Side-chain replacements in a minibinder against a DUF4168 domain-containing protein

How does a small protein hold on to a surface that is partly greasy and partly charged? The mostly helical site on this DUF4168 domain-containing protein mixes hydrophobic side chains with arginines, histidines and acids. A binder has to cover the nonpolar parts while compensating any polar group that it takes out of water.

Target sequence: MFKTRIVPLLAATFLSLGGLQAQERVEPVQDTPEMREKALARTEAVGTTVGGLNAEQEEKVMDMYMQVERHLAAIAERMSHQPEADRNADMKHVYASVDAFEQRQLNEILTEGQLDQWKAALGQQE

Starting binder, 73 residues: MEEIKKEIIEILQDEEFYEKNKEELEFQPDGPGYIFAIVKELDRNNVKEIYRKLSRFREEDLEEFLELLEELQ

Folding the sequences together gives this model.
Amino acid sequence: MFKTRIVPLLAATFLSLGGLQAQERVEPVQDTPEMREKALARTEAVGTTVGGLNAEQEEKVMDMYMQVERHLAAIAERMSHQPEADRNADMKHVYASVDAFEQRQLNEILTEGQLDQWKAALGQQE
Amino acid sequence: MEEIKKEIIEILQDEEFYEKNKEELEFQPDGPGYIFAIVKELDRNNVKEIYRKLSRFREEDLEEFLELLEELQ
């Protein structure tokens, strides 16, 4: 829950007991330096693999990996109450979905030749 | 909250809805779409198992997920 929303200060200050905003919706994840470092490293890996990215491609790939980092951070919070074994089992499916998202985004961002290089590298990875 | 889980399952069993929306549902960067990535691996005819899996999520996440599904209908 959460709310706008229109009187957030009022909710925090004057509604007192609702102060933790025991909210019906999870707040958006804040970007951290660690998330940016991970996204940058993955962006640079794409560039190395495909022989370089232009500035527009680099921005789009970086943005895509930042979305992945936000997604994973949000899931970690949303699943924080579950037993570790259940979380670990479910995360395999989450990672598979992230891989599918990455592939769809790179299909749109990379040129045909770059995409061929990326896919060839995927077939050789360990 | 039993009603929310029943509605989620009914929407996900609609084959036309499922095929149209499955990619978008698997990845919602700021939302509850990851629930779909988890439950889609279950047998859609095994309603009891899907219901049990959904019961592990927070009620507010299930409400948010149902809202997402309804918006896509």

All structures and outcomes here are computed predictions, untested by experiment. Each mutant is made from the working design, meaning the best so far, and compared with it. Replacements are always in the binder, and they are carried forward only where stated.

1. Phe27Tyr adds a hydroxyl to a loop residue that rests against target Gln67, Val68, His71 and Phe101. After this replacement, the binder is predicted to show a large loss in affinity. It no longer has a reliable placement on the target. A likely reason is that the hydroxyl enters a largely nonpolar patch, giving up water without finding a hydrogen-bond partner.

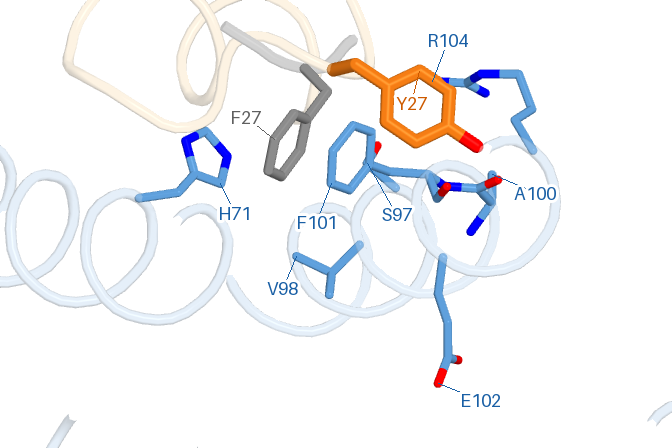
Phe27Tyr overlaid on the earlier pose, with the old side chain gray, the new one orange, and target residues including His71 and Phe101 blue. Only one of the repeated predictions is pictured each time, with dashes for its possible hydrogen bonds; only those that persist from model to model count as bonds in the text.

2. Glu26Val+Pro32Lys+Arg56Trp+Asp61Pro changes two residues that graze the target and two that form salt bridges, Arg56 with target Asp86 and Asp61 with target Arg78. The set is predicted to make the design bind far worse. No dependable complex emerges. Lost charge pairs could be responsible, as could a proline in helix 5, but the effects cannot be separated.

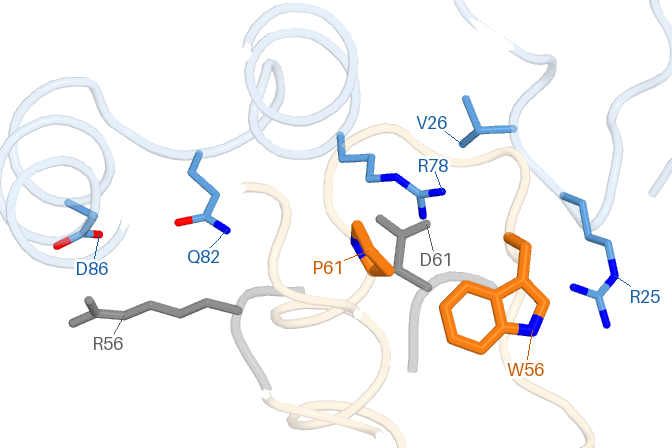
Arg56Trp and Asp61Pro overlaid on the earlier pose, near target Arg78, Gln82 and Asp86.

3. Pro32Tyr replaces a helix 3 residue that only brushes target Arg78. Next to the working design, this mutant is expected to bind worse. The tyrosine does lie against that arginine, but binder Arg58 loses its hydrogen bond to the backbone of target Glu77. The ring may cost more to accommodate than its contact returns.

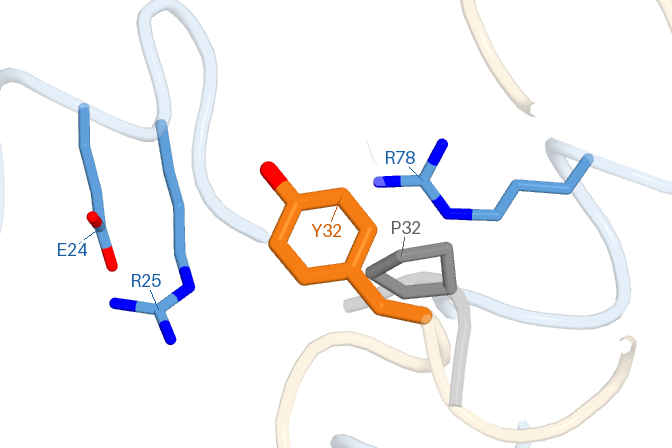
Pro32Tyr near target Glu24, Arg25 and Arg78, with the old binder overlaid on the new pose.

4. Pro32Ile puts a branched aliphatic side chain in place of the same proline at the edge of target Arg78. The prediction: a better binder, which becomes the working design. Ile32 packs against the arginine, and binder Asp30 gains a salt bridge to it. Some contacts lapse, including the hydrogen bond to target Glu77, so that loss alone cannot explain the tyrosine result. A compact hydrophobic group probably fits the arginine's carbon chain better than a ring does.

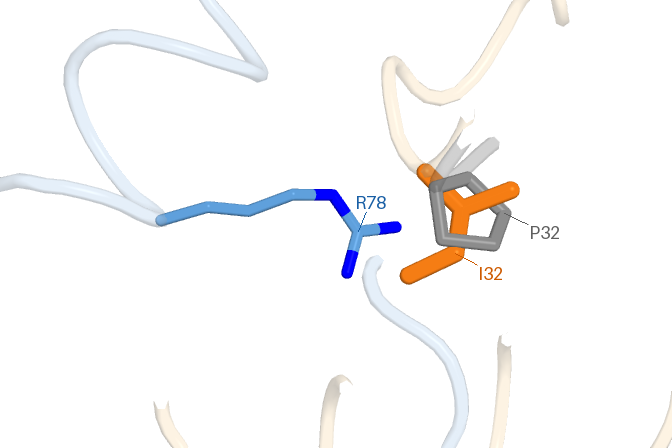
Pro32Ile beside target Arg78.

5. Gln13Lys+Gln28Ser+Asp30Ile+Ile32Pro alters Gln13, which has no steady partner, Gln28, which makes a backbone hydrogen bond with target His71, and two neighbors of target Arg78. The computed verdict is strongly detrimental. Ser28 keeps the backbone bond, but positions 30 and 32 let go of the arginine, and the binder shifts. Binder Arg58 and Asp61 also stop packing there, suggesting that these contacts support one another.

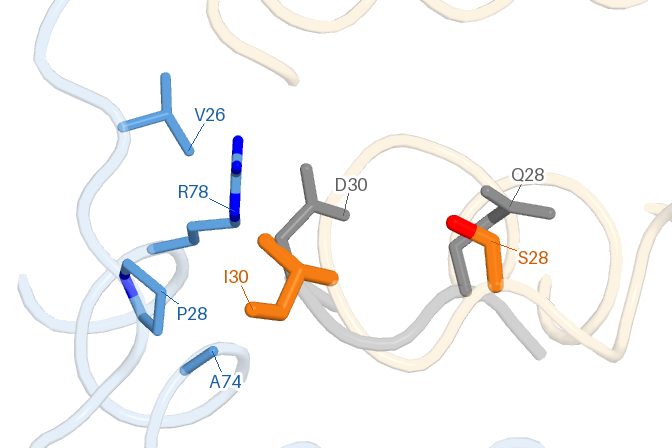
Asp30Ile and Gln28Ser with target Val26, Pro28, Ala74 and Arg78.

6. Phe27Leu+Asp30Val+Tyr34Arg+Glu64Lys replaces the ring beside target Phe101, two acids paired with target Arg78, and a helix 3 tyrosine lying across target Ile75, Arg78 and Met79. After these replacements, predicted affinity falls steeply. The binding position becomes uncertain. New positive charges near an arginine are plausibly repulsive, and the loss of aromatic packing may add to the cost.

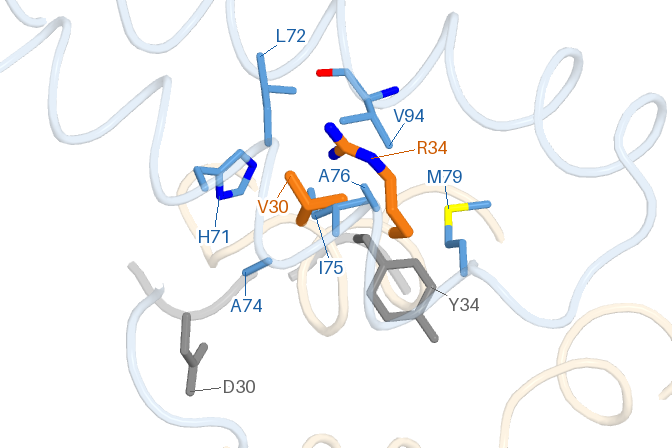
Tyr34Arg and Asp30Val overlaid on the earlier pose, near target Ala74, Ile75 and Met79.

7. Phe27Leu+Gln28Tyr+Arg58Glu+Glu64Asn changes the loop pair at target His71, an arginine resting on target Arg78 and His81, and an acid bridging target Arg25 and Arg78. Together they make the modelled binding much worse. With no trustworthy arrangement to inspect, the cause stays open. Leucine at position 27 comes with other replacements here, as in the previous mutant, so its own effect is unknown.

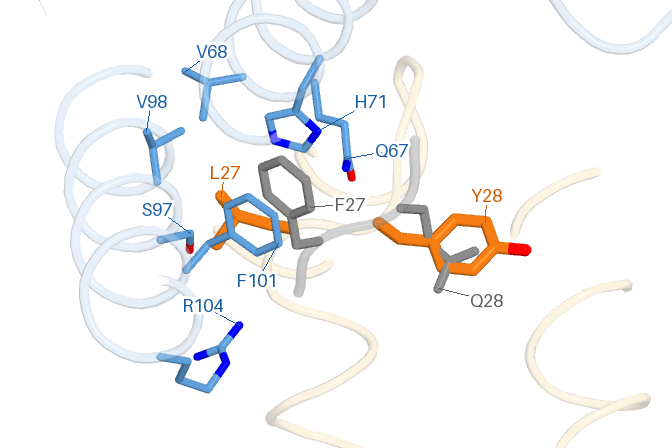
Phe27Leu and Gln28Tyr overlaid on the earlier pose, near target Val68, His71 and Phe101.

8. Arg58Trp changes only the loop arginine that leans on target Arg78 and His81. Compared with the working design, the mutant is predicted to bind far worse. It finds no well-defined position. A flexible arginine can lie along its neighbors while keeping its tip in water, which a broad, rigid indole may be unable to imitate.

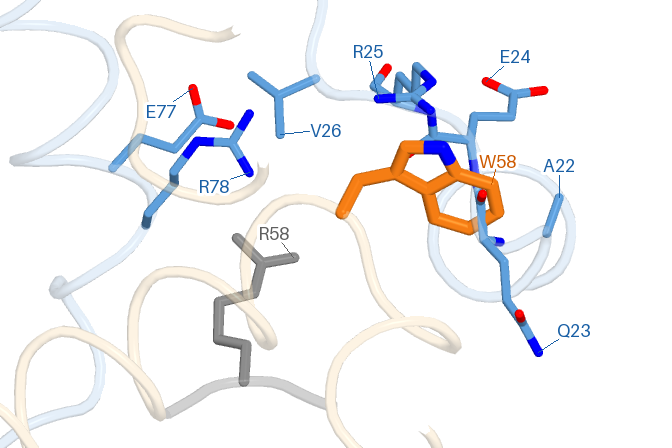
Arg58Trp overlaid on the earlier pose, near target Arg25, Glu77 and Arg78.

9. Ala37Asp+Ile38Gln+Arg58Gln+Glu63Ala involves an alanine skimming target His93, Val94 and Ser97, an isoleucine against target Asp90, the same loop arginine, and a glutamate without a steady partner. The expected result: a worse binder. Asp37 hydrogen-bonds to target Ser97 and Gln38 to the backbone of target Asp90, but binder Lys53 loses its salt bridge to that aspartate, and Gln58 reaches only target His81. New hydrogen bonds must repay the cost of shedding water, and may leave too little to offset these losses.

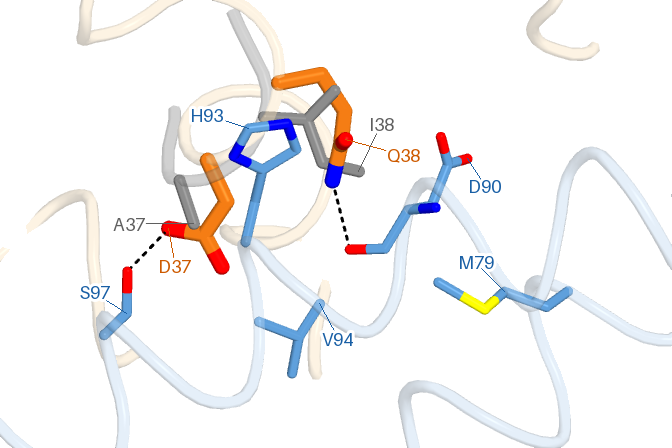
Ile38Gln and Ala37Asp with target Asp90, His93, Val94 and Ser97.

10. Glu26Asp+Asp30Asn+Glu41Gln+Val47Ala shortens an acid hydrogen-bonded to target Ser97, neutralizes acids at target Arg78 and His93, and trims a valine with no steady target contact. The predicted verdict is beneficial, and all four pass into the working design. Asp26 and Gln41 keep their partners, while Asn30 retains the backbone hydrogen bond with the arginine but gives up the salt bridge. The contacts do not explain the gain. Less repulsion within this acidic binder is one possibility, but no single replacement can take the credit.

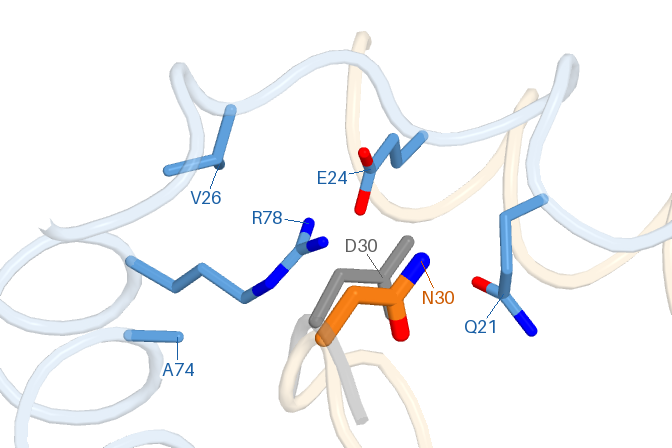
Asp30Asn with target Val26, Ala74 and Arg78.

11. Asn30Asp+Ile38Leu+Arg58His+Glu71Gln restores the acid near target Arg78 and changes the isoleucine on target Asp90, the arginine on target Arg78 and His81, and a glutamate outside the interface. Afterward, the binder is expected to show a large loss in affinity. The salt bridge returns and Leu38 adds contact with target His93, yet His58 scarcely reaches target His81 and leaves the arginine. Lost packing at position 58 is a reasonable suspect, though it is not isolated here.

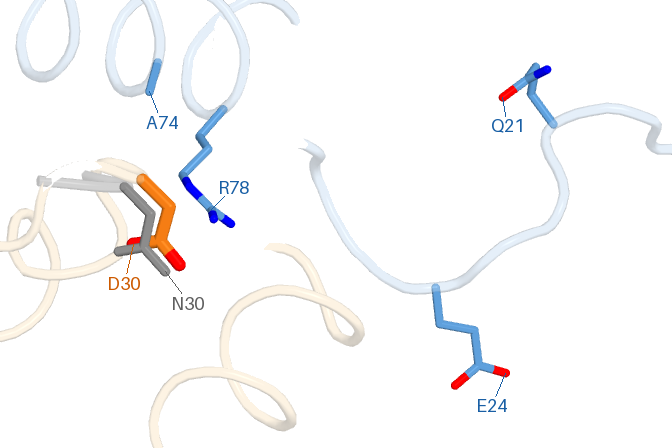
Asn30Asp with target Glu24, Ala74 and Arg78.

12. Arg56Tyr replaces a helix 4 residue that bridges target Asp86 and Asp90 and makes a backbone hydrogen bond with target His81. This is computed to make the design bind far worse. No convincing complex forms. The neighboring carboxylates probably call for a positive charge, which tyrosine cannot supply.

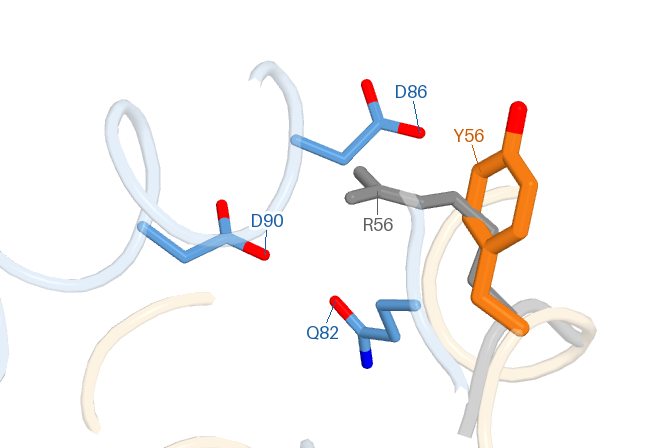
Arg56Tyr overlaid on the earlier pose, near target Gln82, Asp86 and Asp90.

13. Glu64Met exchanges a helix 5 acid, paired with target Arg78, for an uncharged chain of similar length. Next to the working design, the mutant binds far worse in the prediction. Its placement is unresolved. Since the reach changes little, the carboxylate itself seems to matter. Salt bridges to one residue need not be equally valuable: the one from binder position 30 proves dispensable in mutant 10.

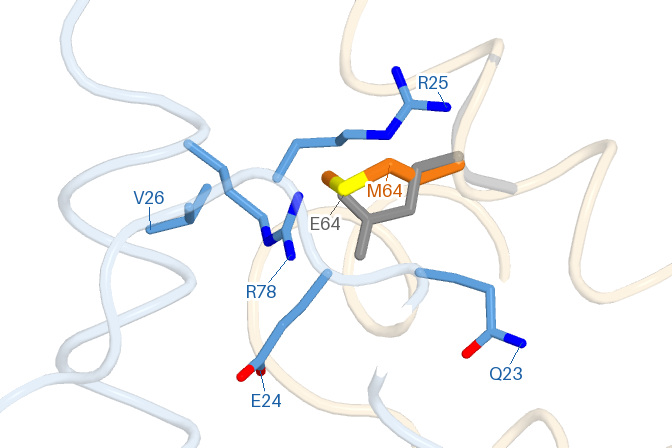
Glu64Met overlaid on the earlier pose, near target Arg25 and Arg78.

14. Asn30His+Ile32Lys+Arg56Pro+Glu64Asp alters three partners of target Arg78 and the arginine that spans target Asp86 and Asp90. The prediction: a much worse binder. There are no reliable new contacts to read. Lysine brings like charge toward the target arginine, aspartate has less reach than glutamate, and proline removes a charge while possibly distorting helix 4. Any of these could contribute.

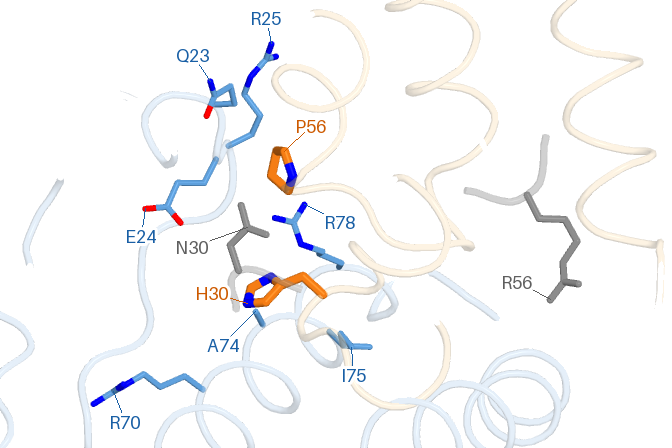
Asn30His and Arg56Pro overlaid on the earlier pose, with target Ala74, Ile75 and Arg78.

15. Glu23Gln+Asn30Gln+Gln41Leu+Lys53Met changes residues that meet target Arg104, Arg78, His93 and Asp90, respectively. The modelled verdict is strongly detrimental. The first three keep their contacts, whereas Met53 loses the salt bridge and has no steady partner. Contacts gained elsewhere do not compensate. The missing lysine charge is the most visible explanation, although the other replacements may share the blame.

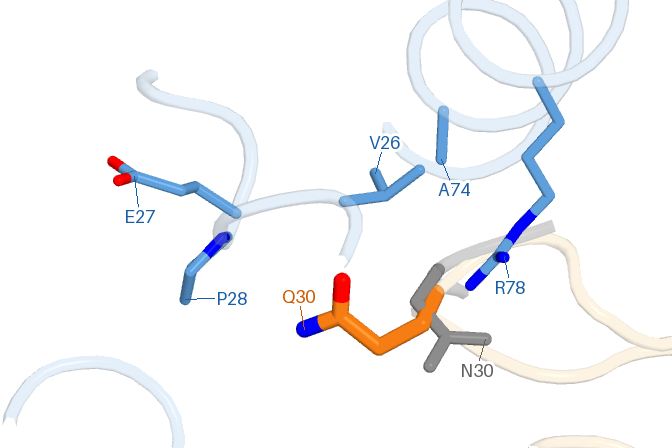
Asn30Gln near target Val26, Ala74 and Arg78, with the old binder overlaid on the new pose.

16. Glu23Asp+Asn30Phe+Ala37Gln+Arg58Leu shortens the acid on target Arg104, enlarges the alanine near target Val94, and makes two polar neighbors of target Arg78 hydrophobic. After these replacements, computed affinity drops sharply. The binder has no settled position. The result fits a preference for arginine at position 58, but added bulk at 30 or 37 could also interfere.

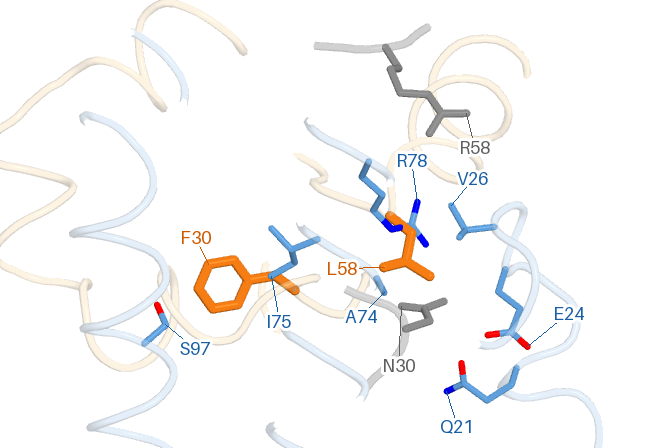
Arg58Leu and Asn30Phe overlaid on the earlier pose, near target Ala74, Ile75 and Arg78.

17. Phe57Tyr adds a hydroxyl to a loop residue with only glancing contact to target His81, Gln82 and Asp90. It is predicted to make the design bind far worse. Tyr57 has no steady target contact, the binder shifts, and packing is lost between Asp26 and target Ser97 and between Arg58 and target Arg78. The phenylalanine may act indirectly, shaping the loop so that the binder arginines on either side meet their partners.

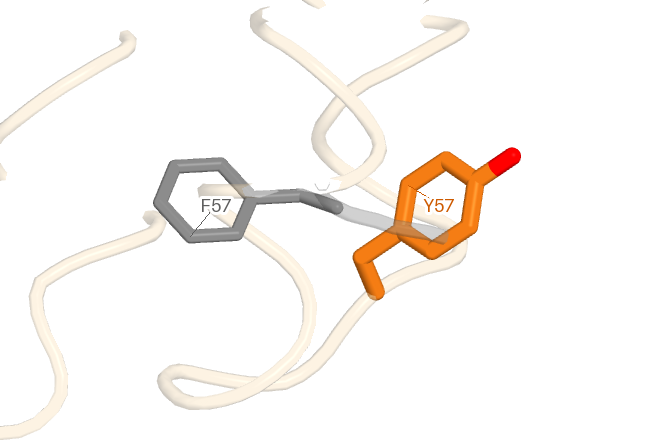
Phe57Tyr, with the old binder overlaid on the new pose and no target residue near enough to draw.

18. Phe27Tyr+Asp61Gly+Glu63Arg+Glu67Gln changes the ring on target Val68, His71 and Phe101 along with three helix 5 acids. Asp61 pairs with target Arg78, while Glu63 brushes target Arg25 and Glu67 pairs with it. Beside the working design, this mutant is expected to bind far worse. No credible placement remains. Phe27Tyr alone has that effect in mutant 1, so the cost of removing the acids, though plausible, cannot be read from this result.

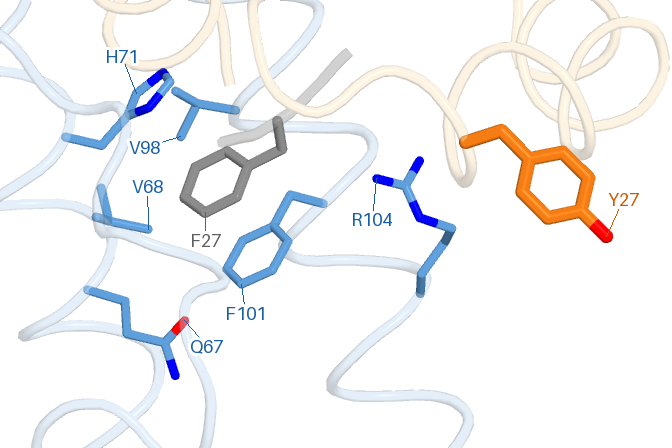
Phe27Tyr overlaid on the earlier pose, near target Val68, His71 and Phe101.

19. Phe27Trp sets a larger ring where phenylalanine meets target Val68, His71 and Phe101. The prediction: essentially no change in binding, so the working design keeps phenylalanine. Tryptophan preserves those contacts and also reaches target Val98. The patch evidently has room, which suggests that tyrosine's difficulty lies in the placement of its hydroxyl more than in overall size.

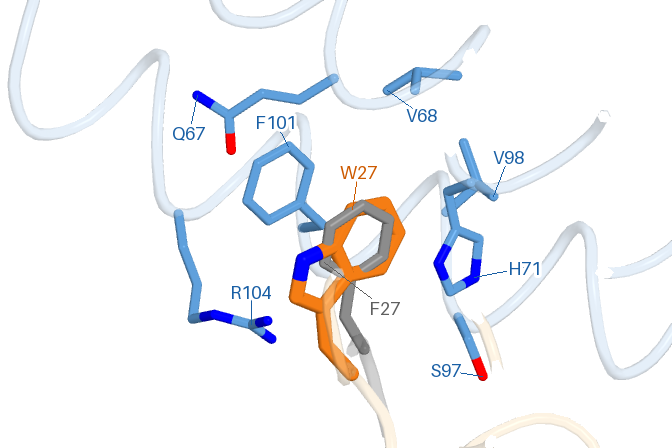
Phe27Trp with target Val68, His71, Val98 and Phe101.

The best design overall is mutant 10, which carries Glu26Asp+Asp30Asn+Pro32Ile+Glu41Gln+Val47Ala and is predicted to bind far better than the starting binder.

Final sequence: MEEIKKEIIEILQDEEFYEKNKEELDFQPNGIGYIFAIVKQLDRNNAKEIYRKLSRFREEDLEEFLELLEELQ

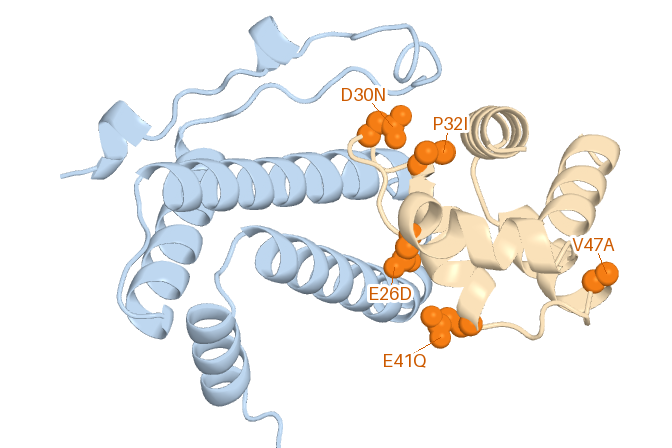
The final complex, with the target pale blue, the binder pale orange, and side chains that differ from the start as orange spheres.

The predictions favor a binder that surrounds target Arg78 with both packing and charge. Single replacements support isoleucine at binder position 32, arginine at 58 and glutamate at 64. Binder Tyr34, Asp61 and the backbone bond from Asn30 complete this group, and Glu67 pairs with target Arg25, though these are changed only in combinations. Opposite target Asp86 and Asp90, the predictions favor positive side chains: Arg56 and, less certainly, Lys53. The patch of target Val68, His71 and Phe101 takes phenylalanine or tryptophan at binder position 27, and phenylalanine is preferred at 57 despite its slight contact.

They argue against tyrosine at binder positions 27, 32, 56 and 57, against tryptophan at 58, and against removing the charges at 56 or 64. They also caution against adding contacts at the expense of those already made with target Arg78 and Asp90, since such trades can look richer and still give weaker predicted binding.